Scientist: The surface this nanobody covers is a patch of helices and flanking loops on a glycosyltransferase family 2 protein from Corallococcus carmarthensis.

The target sequence is MSNPTPKRPRVSVVIPAFNVERYLGAALASALGQTVEDVEVVVVDDGSTDGTVAVARGQGDARVRVFENERNQGPARTRNVAIEQARGEWIAILDADDWWKQDRLERLLGNRPANDVP

The starting binder is EVQLVESGGGLVQAGGSLRLSCVASGITFGDHLLAWYRQPPGNERDWVATIGSKPTYYADSVKGRFTVSRDNAKNTLYLQMNSLEPEDTATYYCWDYDSEIWGQGTLVTVSS

Predicted starting complex, target first:
């Protein structure tokens, strides 16, 4: 059995979530589909009463880590919980009802000008 | 002008299958993140599936029944829909995350 030395992900994508079962799947898919592959996605559920937790836990990608607050604590505290759980060298925040273009993290890390050759 | 055009919708009996296509013009899909959404009558658009270069992601309600795929040589995104149920009735939309363009939609009606 081969266990490589644990390595910090390059980026932690932090997603605070509350009652976003309709939106979270797309947000997760956009974070996991980034051209920067060395990522983790940290979802913190803020005591949702809908299927938000089920969406987060059902993604089926090992890079997703899901945490649950015991009760609603508000978005700022939930974001901070996610940051505390993050292991990455960099932290990028994604709202649970939003999504990113596939090169969002690449651009942020590389600071690439618009005239770069692909 | 940039356009995404869906096709392949129609009327099908429950248990049936359909294959949707979305063809891009004015842009090349390349490695873009692409998605299917659907809007049931009287409801908001719901996410269905997303495909990157190779990875695929699905909403729980369609997992195991729908397959998203792409053919970059034809600049086309596909959605294979099997074991269709009446709740799959919706207008299906193609979405390109990177160009931020929606298609016009194609109607799928699943009769019981």
């Amino acid at each position: 059995m081969s266990n490589p030395t644990p390595k910090r992900p390059r980026v932690s994508v932090v997603i605070p979530a509350f009652n976003v079962e309709r939106y979270l799947g797309a947000a997760l898919a956009s974070a996991l589909g980034q051209t920067v592959e060395d990522v983790e996605v940290v979802v913190v559920d803020d005591g949702s009463t809908d299927g938000t937790v089920a969406v987060a836990r059902g993604q089926g990608d090992a890079r997703v880590r899901v945490f649950e607050n015991e009760r609603n604590q508000g978005p700022a505290r939930t974001r901070n919980v996610a940051i505390e759980q993050a292991r990455g060298e960099w932290i990028a925040i994604l709202d649970a009802d939003d999504w990113w273009k596939q090169d969002r993290l690449e651009r942020l890390l590389g600071n690439r000008p618009a005239n770069d050759v692909p | 002008e940039v356009q995404l055009v869906e096709s392949g919708g129609g009327l099908v009996q429950a248990g049936g299958s359909l294959r949707l296509s979305c063809v891009a013009s004015g842009i090349t899909f390349g490695d873009h993140l692409l998605a299917w959404y659907r809007q049931p009558p009287g409801n908001e658009r719901d996410w269905v599936a997303t495909i990157g270069s190779k990875p695929t992601y699905y909403a729980d309600s369609v997992k195991g029944r729908f397959t998203v795929s792409r053919d970059n040589a034809k600049n086309t995104l596909y959605l294979q829909m099997n074991s269709l149920e009446p709740e799959d009735t919706a207008t299906y939309y193609c979405w390109d995350y990177d160009s931020e363009i929606w298609g016009q939609g194609t109607l799928v009606t699943v009769s019981s």

Colleague: All structures and binding outcomes here are computed, not measured. Numbering runs sequentially along each chain, without an antibody scheme. Swapped residues are always the binder's, and the partners we name for them are the target's.

Scientist: Asp98 in CDR3 lies against Gln102 and hydrogen-bonds to its backbone, close to the target's Asp103. Which way does predicted binding move with Asp98→Asn?

Colleague: Upward, so this becomes the working design. Asn98 only brushes Lys101 and Gln102, but removing a negative charge beside Asp103 probably relieves repulsion. The binder's Leu33 also gains a backbone hydrogen bond to Gln102, though its Glu100 loses a salt bridge to Lys101.

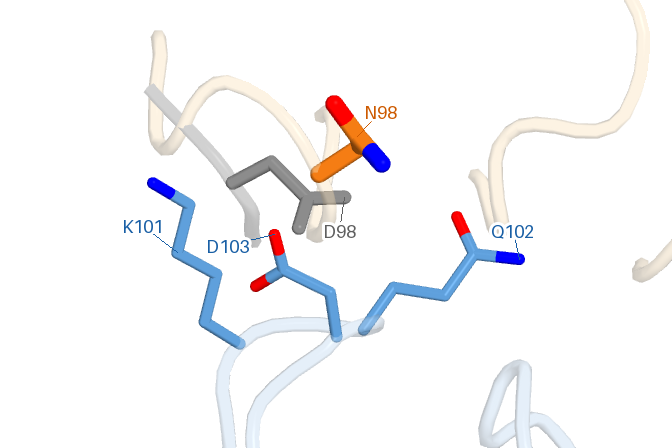
Asp98→Asn beside Lys101, Gln102 and Asp103, with the old side chain gray, the new one orange and target residues blue. Throughout, dashed lines are the polar contacts of just the one model drawn; a bond that most other predictions lack is treated as absent in the text.

Scientist: In CDR2, Thr50 rests on Ala29, while Tyr57 covers Ala29, Leu32 and Gln59 and hydrogen-bonds to Asp61. Do Thr50→Leu and Tyr57→Phe improve predicted affinity?

Colleague: No, it is far poorer, and no reliable pose emerges. Both hydroxyls disappear and position 50 grows, so lost hydrogen bonding or crowding could be responsible.

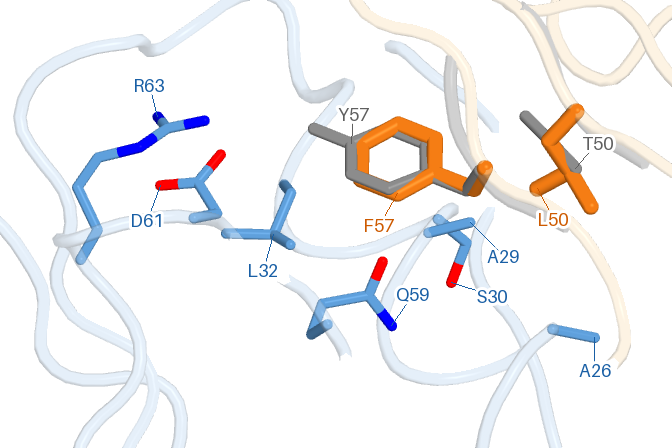
Thr50→Leu and Tyr57→Phe overlaid on the earlier pose, near Ala29, Leu32 and Asp61.

Scientist: Ser53 and Lys54 in CDR2 have no lasting target contact. Will Ser53→Arg and Lys54→His let the modelled binder engage more strongly?

Colleague: Yes, much more strongly, and both are kept. Arg53 forms a salt bridge with Glu37, which His54 grazes. Reaching that acid plausibly helps, though the swaps share the credit.

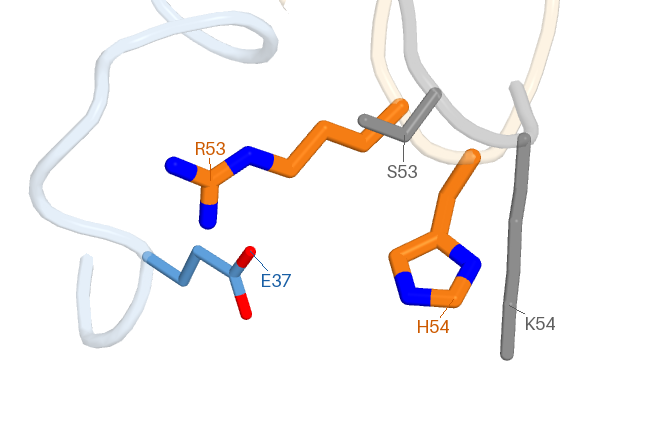
Ser53→Arg and Lys54→His beside Glu37.

Scientist: In CDR1, Asp31 and Leu33 make backbone hydrogen bonds to Gln102, and Leu33 also meets Ser30 and Gly33. In CDR3, Asn98 skims Lys101 and Gln102, and Glu100 leans on Lys101. Are Asp31→His, Leu33→Met, Asn98→Gly and Glu100→Asp worth it?

Colleague: Probably not; binding is predicted to fall sharply, with the binder's placement uncertain. All four border the target's Lys101–Gln102 stretch, and together they may unsettle the fit there.

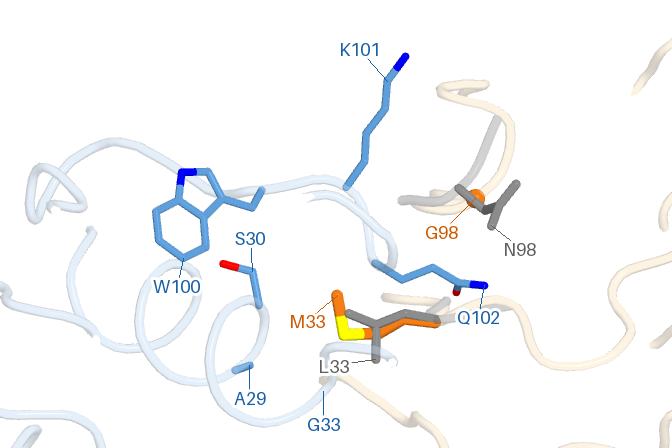
Leu33→Met and Asn98→Gly near Ser30, Lys101 and Gln102.

Scientist: Leu33 sits against Ser30, Gly33 and Gln102, and both Thr50 and Tyr57 against Ala29. Where do Leu33→Phe, Thr50→Asp and Tyr57→Asn take predicted binding?

Colleague: Steeply downward, without a trustworthy pose. A charge beside nonpolar Ala29, a lost ring at 57 and extra bulk at 33 are all possible causes.

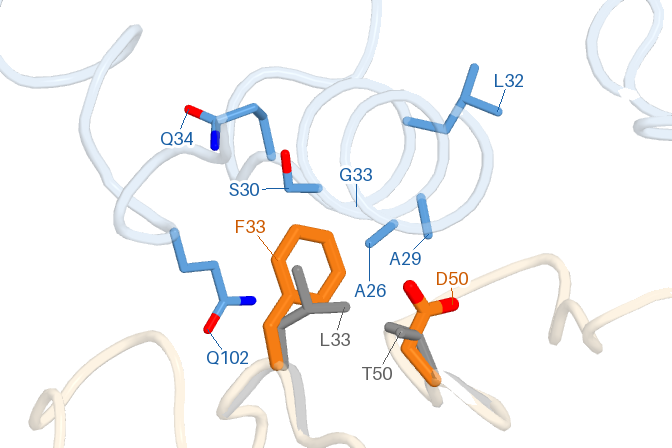
Leu33→Phe and Thr50→Asp overlaid on the earlier pose, near Ala29, Ser30 and Gly33.

Scientist: Thr28 and Phe29 in CDR1 and Gly52 in CDR2 have no steady partner, and His32 just reaches Gln102. Do Thr28→Ser, Phe29→Val, His32→Arg and Gly52→Ala give better predicted affinity?

Colleague: Yes, and all four join the working design. Ala52 lightly meets Gly33, and Arg32 still grazes Gln102. The binder's Asn98 gains a hydrogen bond to the Gln102 backbone and its Glu100 regains the salt bridge, while its Leu33 loses Gly33 and its Tyr97 loses a backbone bond to Gln102. The loops may settle differently, but no single swap can be credited.

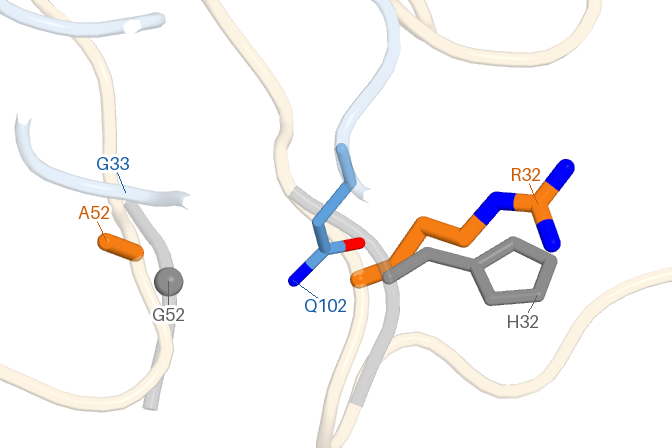
His32→Arg and Gly52→Ala near Gln102 and Gly33.

Scientist: In CDR3, Trp95 and Glu100 lie against Trp99, Glu100 pairs with Lys101, and Asn98 bonds to Gln102. Will Trp95→Leu, Asn98→Asp and Glu100→Trp strengthen engagement in the model?

Colleague: No, it is far weaker, and the pose is unresolved. Likely costs are less aromatic contact from position 95, no acid to pair with Lys101, and renewed repulsion near Asp103.

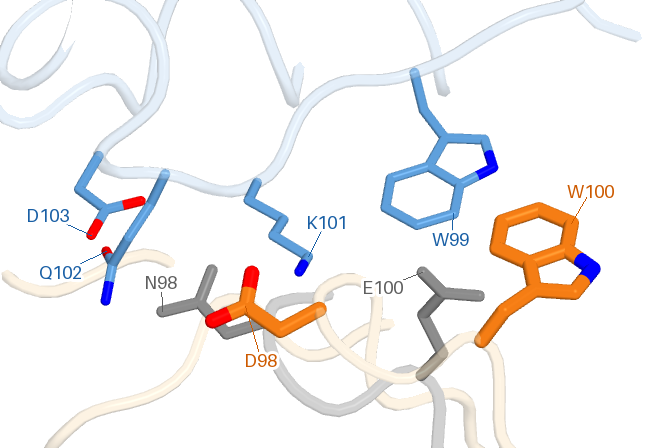
Asn98→Asp and Glu100→Trp among Trp99, Lys101, Gln102 and Asp103.

Scientist: Leu33 contacts Ser30 and Gln102, Ala52 brushes Gly33, and Tyr57 spans Ala29 to Asp61. Tyr97 in CDR3 covers Ser30 and Trp99 and hydrogen-bonds to the Ala26 backbone. Are Leu33→Lys, Ala52→Phe, Tyr57→Leu and Tyr97→Lys worthwhile?

Colleague: Probably not; a large loss is predicted, with no dependable placement. Burying lysines where hydrophobic side chains fit is probably costly, and phenylalanine may crowd the target's Gly33.

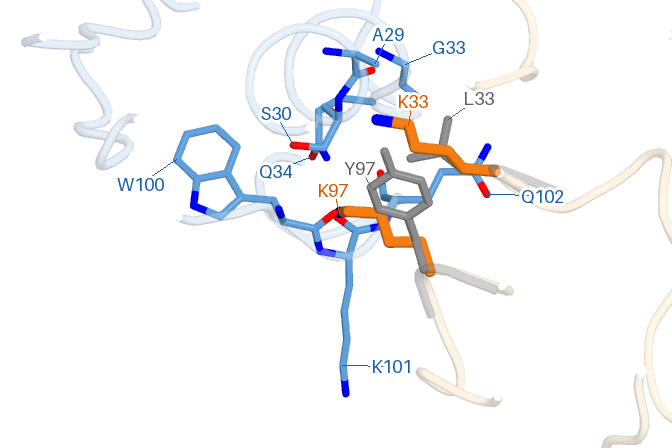
Leu33→Lys and Tyr97→Lys overlaid on the earlier pose, near Ser30, Gly33 and Gln102.

Scientist: Thr50 rests on Ala29. Which direction does computed binding take with Thr50→Val alone?

Colleague: Sharply downward. Val50 still meets Ala29, so the contacts don't explain it. The two residues are nearly the same shape, which suggests the hydroxyl matters, perhaps by supporting the binder's own structure.

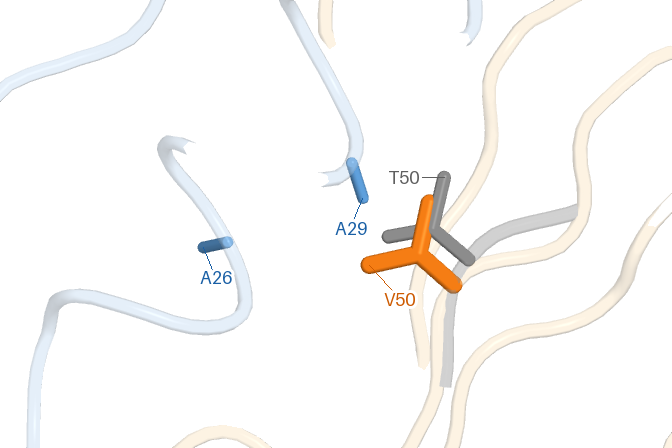
Thr50→Val beside Ala26 and Ala29.

Scientist: Asp31 bonds to Gln102 through its backbone, and Tyr57 covers Ala29, Leu32 and Gln59 while bonding to Asp61. Do Asp31→Ile and Tyr57→Arg beat the working design's predicted affinity?

Colleague: No, they fall far short. Ile31 keeps the backbone bond. Arg57 forms a salt bridge with Asp61 and a hydrogen bond to the Gln59 backbone, but approaches the target's positive Arg63. That repulsion and the missing ring may outweigh the gains, though Ile31 could contribute.

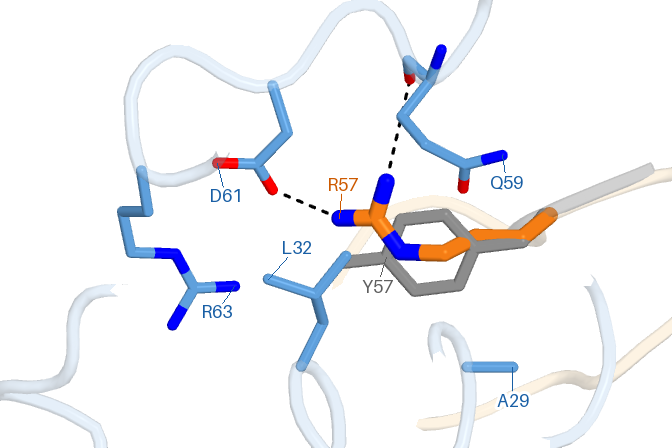
Tyr57→Arg among Ala29, Leu32, Gln59, Asp61 and Arg63.

Scientist: Arg32 grazes Gln102, while Leu33 and Asn98 hydrogen-bond to it and Leu33 also meets Ser30. Will Arg32→Ser, Leu33→Asn and Asn98→Thr tighten the predicted grip?

Colleague: No, it loosens greatly, and the model cannot place the binder reliably. Losing leucine's nonpolar surface and asparagine's reach may undermine the hold on Gln102.

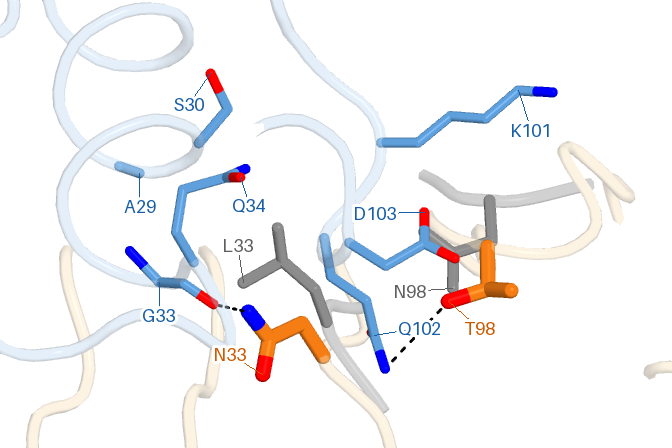
Leu33→Asn and Asn98→Thr near Ser30, Lys101 and Gln102.

Scientist: Tyr57 bonds to Asp61, Tyr97 covers Ser30 and Trp99, and Asn98 bonds to Gln102. Is Tyr57→Trp with Tyr97→Lys and Asn98→Thr worth having?

Colleague: Probably not; predicted binding drops heavily and the pose is in doubt. Tryptophan may be too large, but the two CDR3 swaps also appear in earlier losing designs, so we can't single it out.

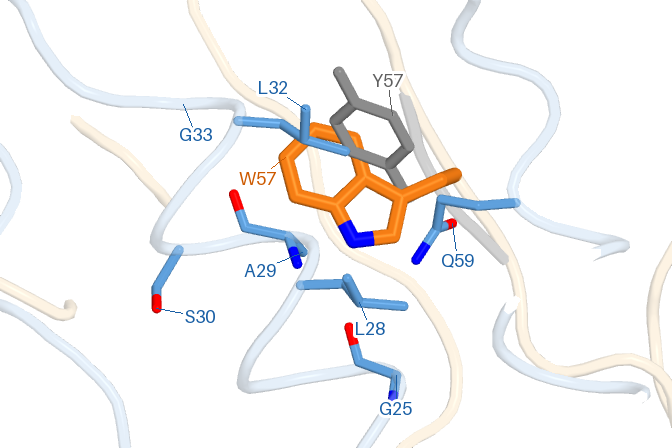
Tyr57→Trp overlaid on the earlier pose, near Ala29, Leu32 and Gln59.

Scientist: Arg53 now only skims Glu37. Tyr97 and Glu100 both meet Trp99, and Glu100 pairs with Lys101. How does modelled binding move with Arg53→Tyr, Tyr97→Leu and Glu100→Val?

Colleague: Far downward, with no convincing pose. Removing charges that complement Glu37 and Lys101, along with a ring beside Trp99, could account for it.

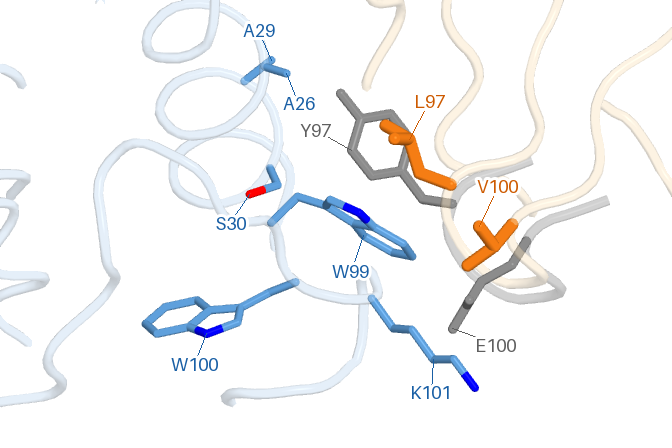
Tyr97→Leu and Glu100→Val near Ser30, Trp99 and Lys101.

Scientist: Thr50 meets Ala29, Ala52 brushes Gly33, Tyr57 bonds to Asp61, and Glu100 pairs with Lys101. Do Thr50→Leu, Ala52→Asn, Tyr57→Phe and Glu100→Asp raise predicted affinity?

Colleague: No, it is much poorer, again without a settled pose. The swaps at 50 and 57 already lose as a pair, so this says little about the other two.

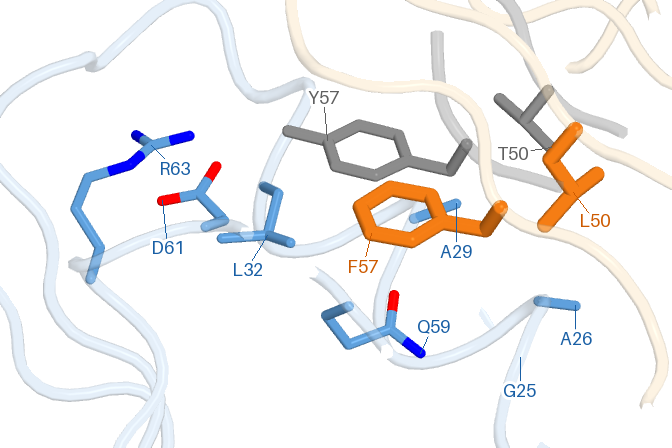
Thr50→Leu and Tyr57→Phe near Ala29, Leu32 and Asp61.

Scientist: Arg32 makes only glancing contact with Gln102. Will Arg32→Lys let the modelled binder engage more strongly?

Colleague: No, about as strongly, so the arginine stays. Lys32 brushes Gln102 too, and this peripheral position seems to accept either long, positive side chain.

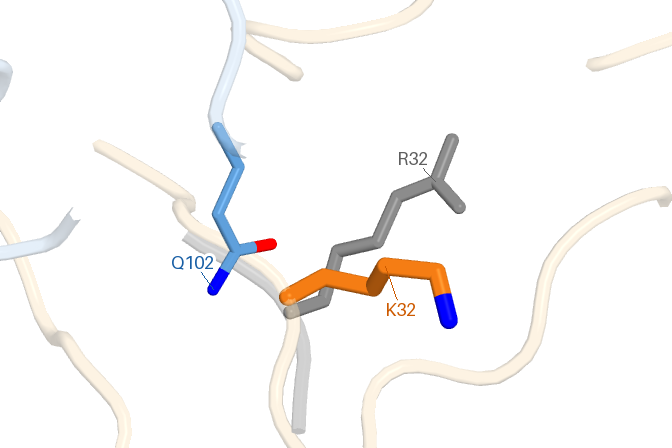
Arg32→Lys beside Gln102.

Scientist: Gly30 in CDR1 has no steady partner, Asp31 bonds to Gln102 through its backbone, and Tyr97 covers Ser30 and Trp99 while bonding to Ala26. Are Gly30→Asp, Asp31→Gly and Tyr97→Phe worth it?

Colleague: Probably, yes. A gain is predicted, and all three carry forward. Asp30 finds no lasting partner, Gly31 keeps the backbone bond, and Phe97 keeps Ser30 and Trp99 without bonding to Ala26. The ring seems to matter more than its hydroxyl, but the contacts don't reveal the source of the gain.

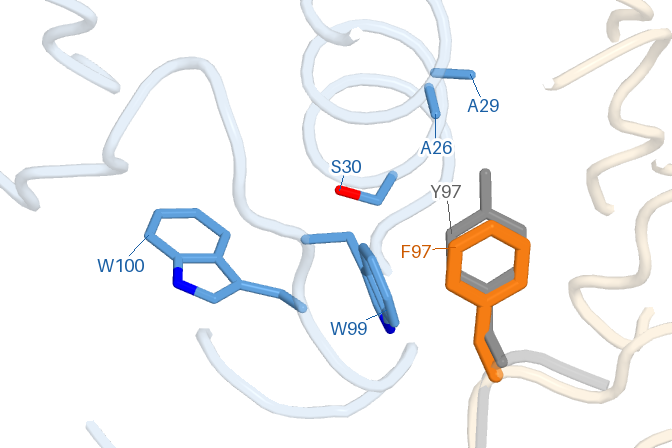
Tyr97→Phe among Ala26, Ser30 and Trp99.

Scientist: Tyr57 still covers Ala29, Leu32 and Gln59 and bonds to Asp61. Which way does predicted binding go with Tyr57→Met?

Colleague: Downward. Met57 retains Ala29, Leu32 and Gln59 and adds Leu28, and the binder's His54 settles against Glu37, but the link to Asp61 is gone. A flexible nonpolar chain apparently replaces only part of what tyrosine offers.

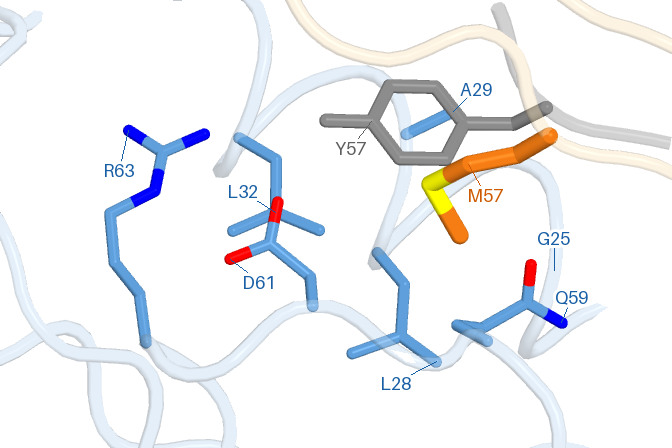
Tyr57→Met among Leu28, Ala29, Leu32, Gln59 and Asp61.

Scientist: With that same tyrosine stretching from Ala29 to Asp61, does Tyr57→Asn give better predicted affinity?

Colleague: No, far poorer. Asn57 touches Ala29 and hydrogen-bonds to Gln59 but loses Leu32 and Asp61, and the binder's Glu44 loses its packing against Arg22. Asparagine is probably too short and polar for this site, which would explain why methionine loses less.

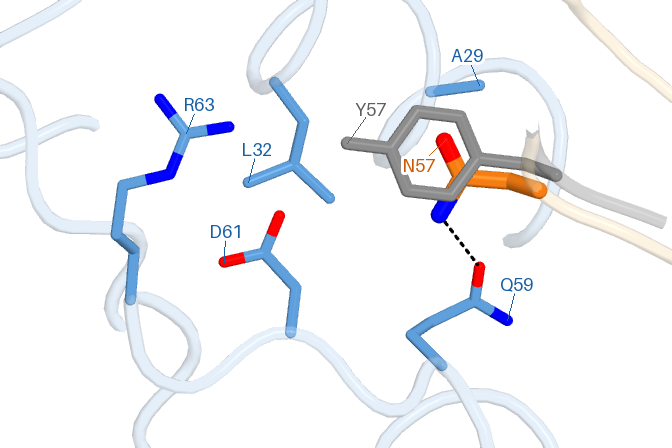
Tyr57→Asn near Ala29, Leu32, Gln59 and Asp61.

Scientist: Which design comes out best overall?

Colleague: The working design, carrying Thr28→Ser, Phe29→Val, Gly30→Asp, Asp31→Gly, His32→Arg, Gly52→Ala, Ser53→Arg, Lys54→His, Tyr97→Phe and Asp98→Asn. It is predicted to bind far better than the start, with a confidently modelled interface.

Its sequence is EVQLVESGGGLVQAGGSLRLSCVASGISVDGRLLAWYRQPPGNERDWVATIARHPTYYADSVKGRFTVSRDNAKNTLYLQMNSLEPEDTATYYCWDFNSEIWGQGTLVTVSS

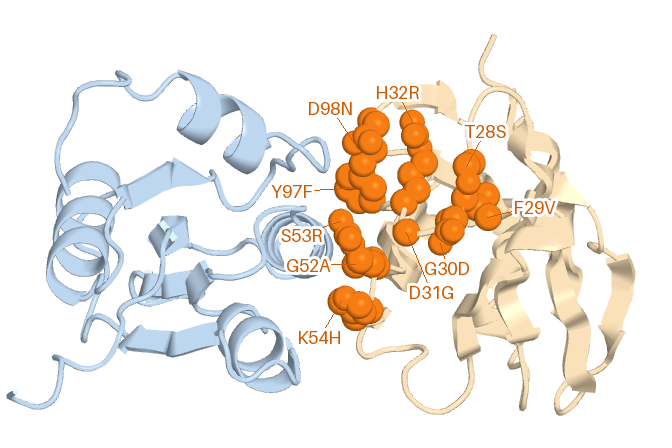
The final complex, with the target pale blue, the binder pale orange and side chains that differ from the start as orange spheres.

Scientist: So what does this target want from a binder?

Colleague: The predictions favor close cover of the helix around its Ala29. On the binder, that means threonine at 50, where even valine loses, and tyrosine at 57, whose ring covers Ala29 and Leu32 while its polar tip reaches Asp61. Leu33 and a small residue at 52 fit nearby, though the evidence for them comes from combined swaps.

The target's Trp99 appears to suit aromatic partners at 95 and 97. Its Lys101 pairs with the binder's Glu100, while Gln102 takes hydrogen bonds from neutral Asn98 and the CDR1 backbone. Arg53 and His54 are favored together near Glu37, although neither holds a firm contact in the final model. In the framework, Glu44 and Asp46 pair with the target's Arg22, Trp47 covers its Gly25 and Ala26, and Lys63 bonds to its Gly58 backbone, but none of these is varied.

The predictions argue against an acid at 98 beside Asp103, replacing Thr50 or Tyr57, and changing several core contacts at once.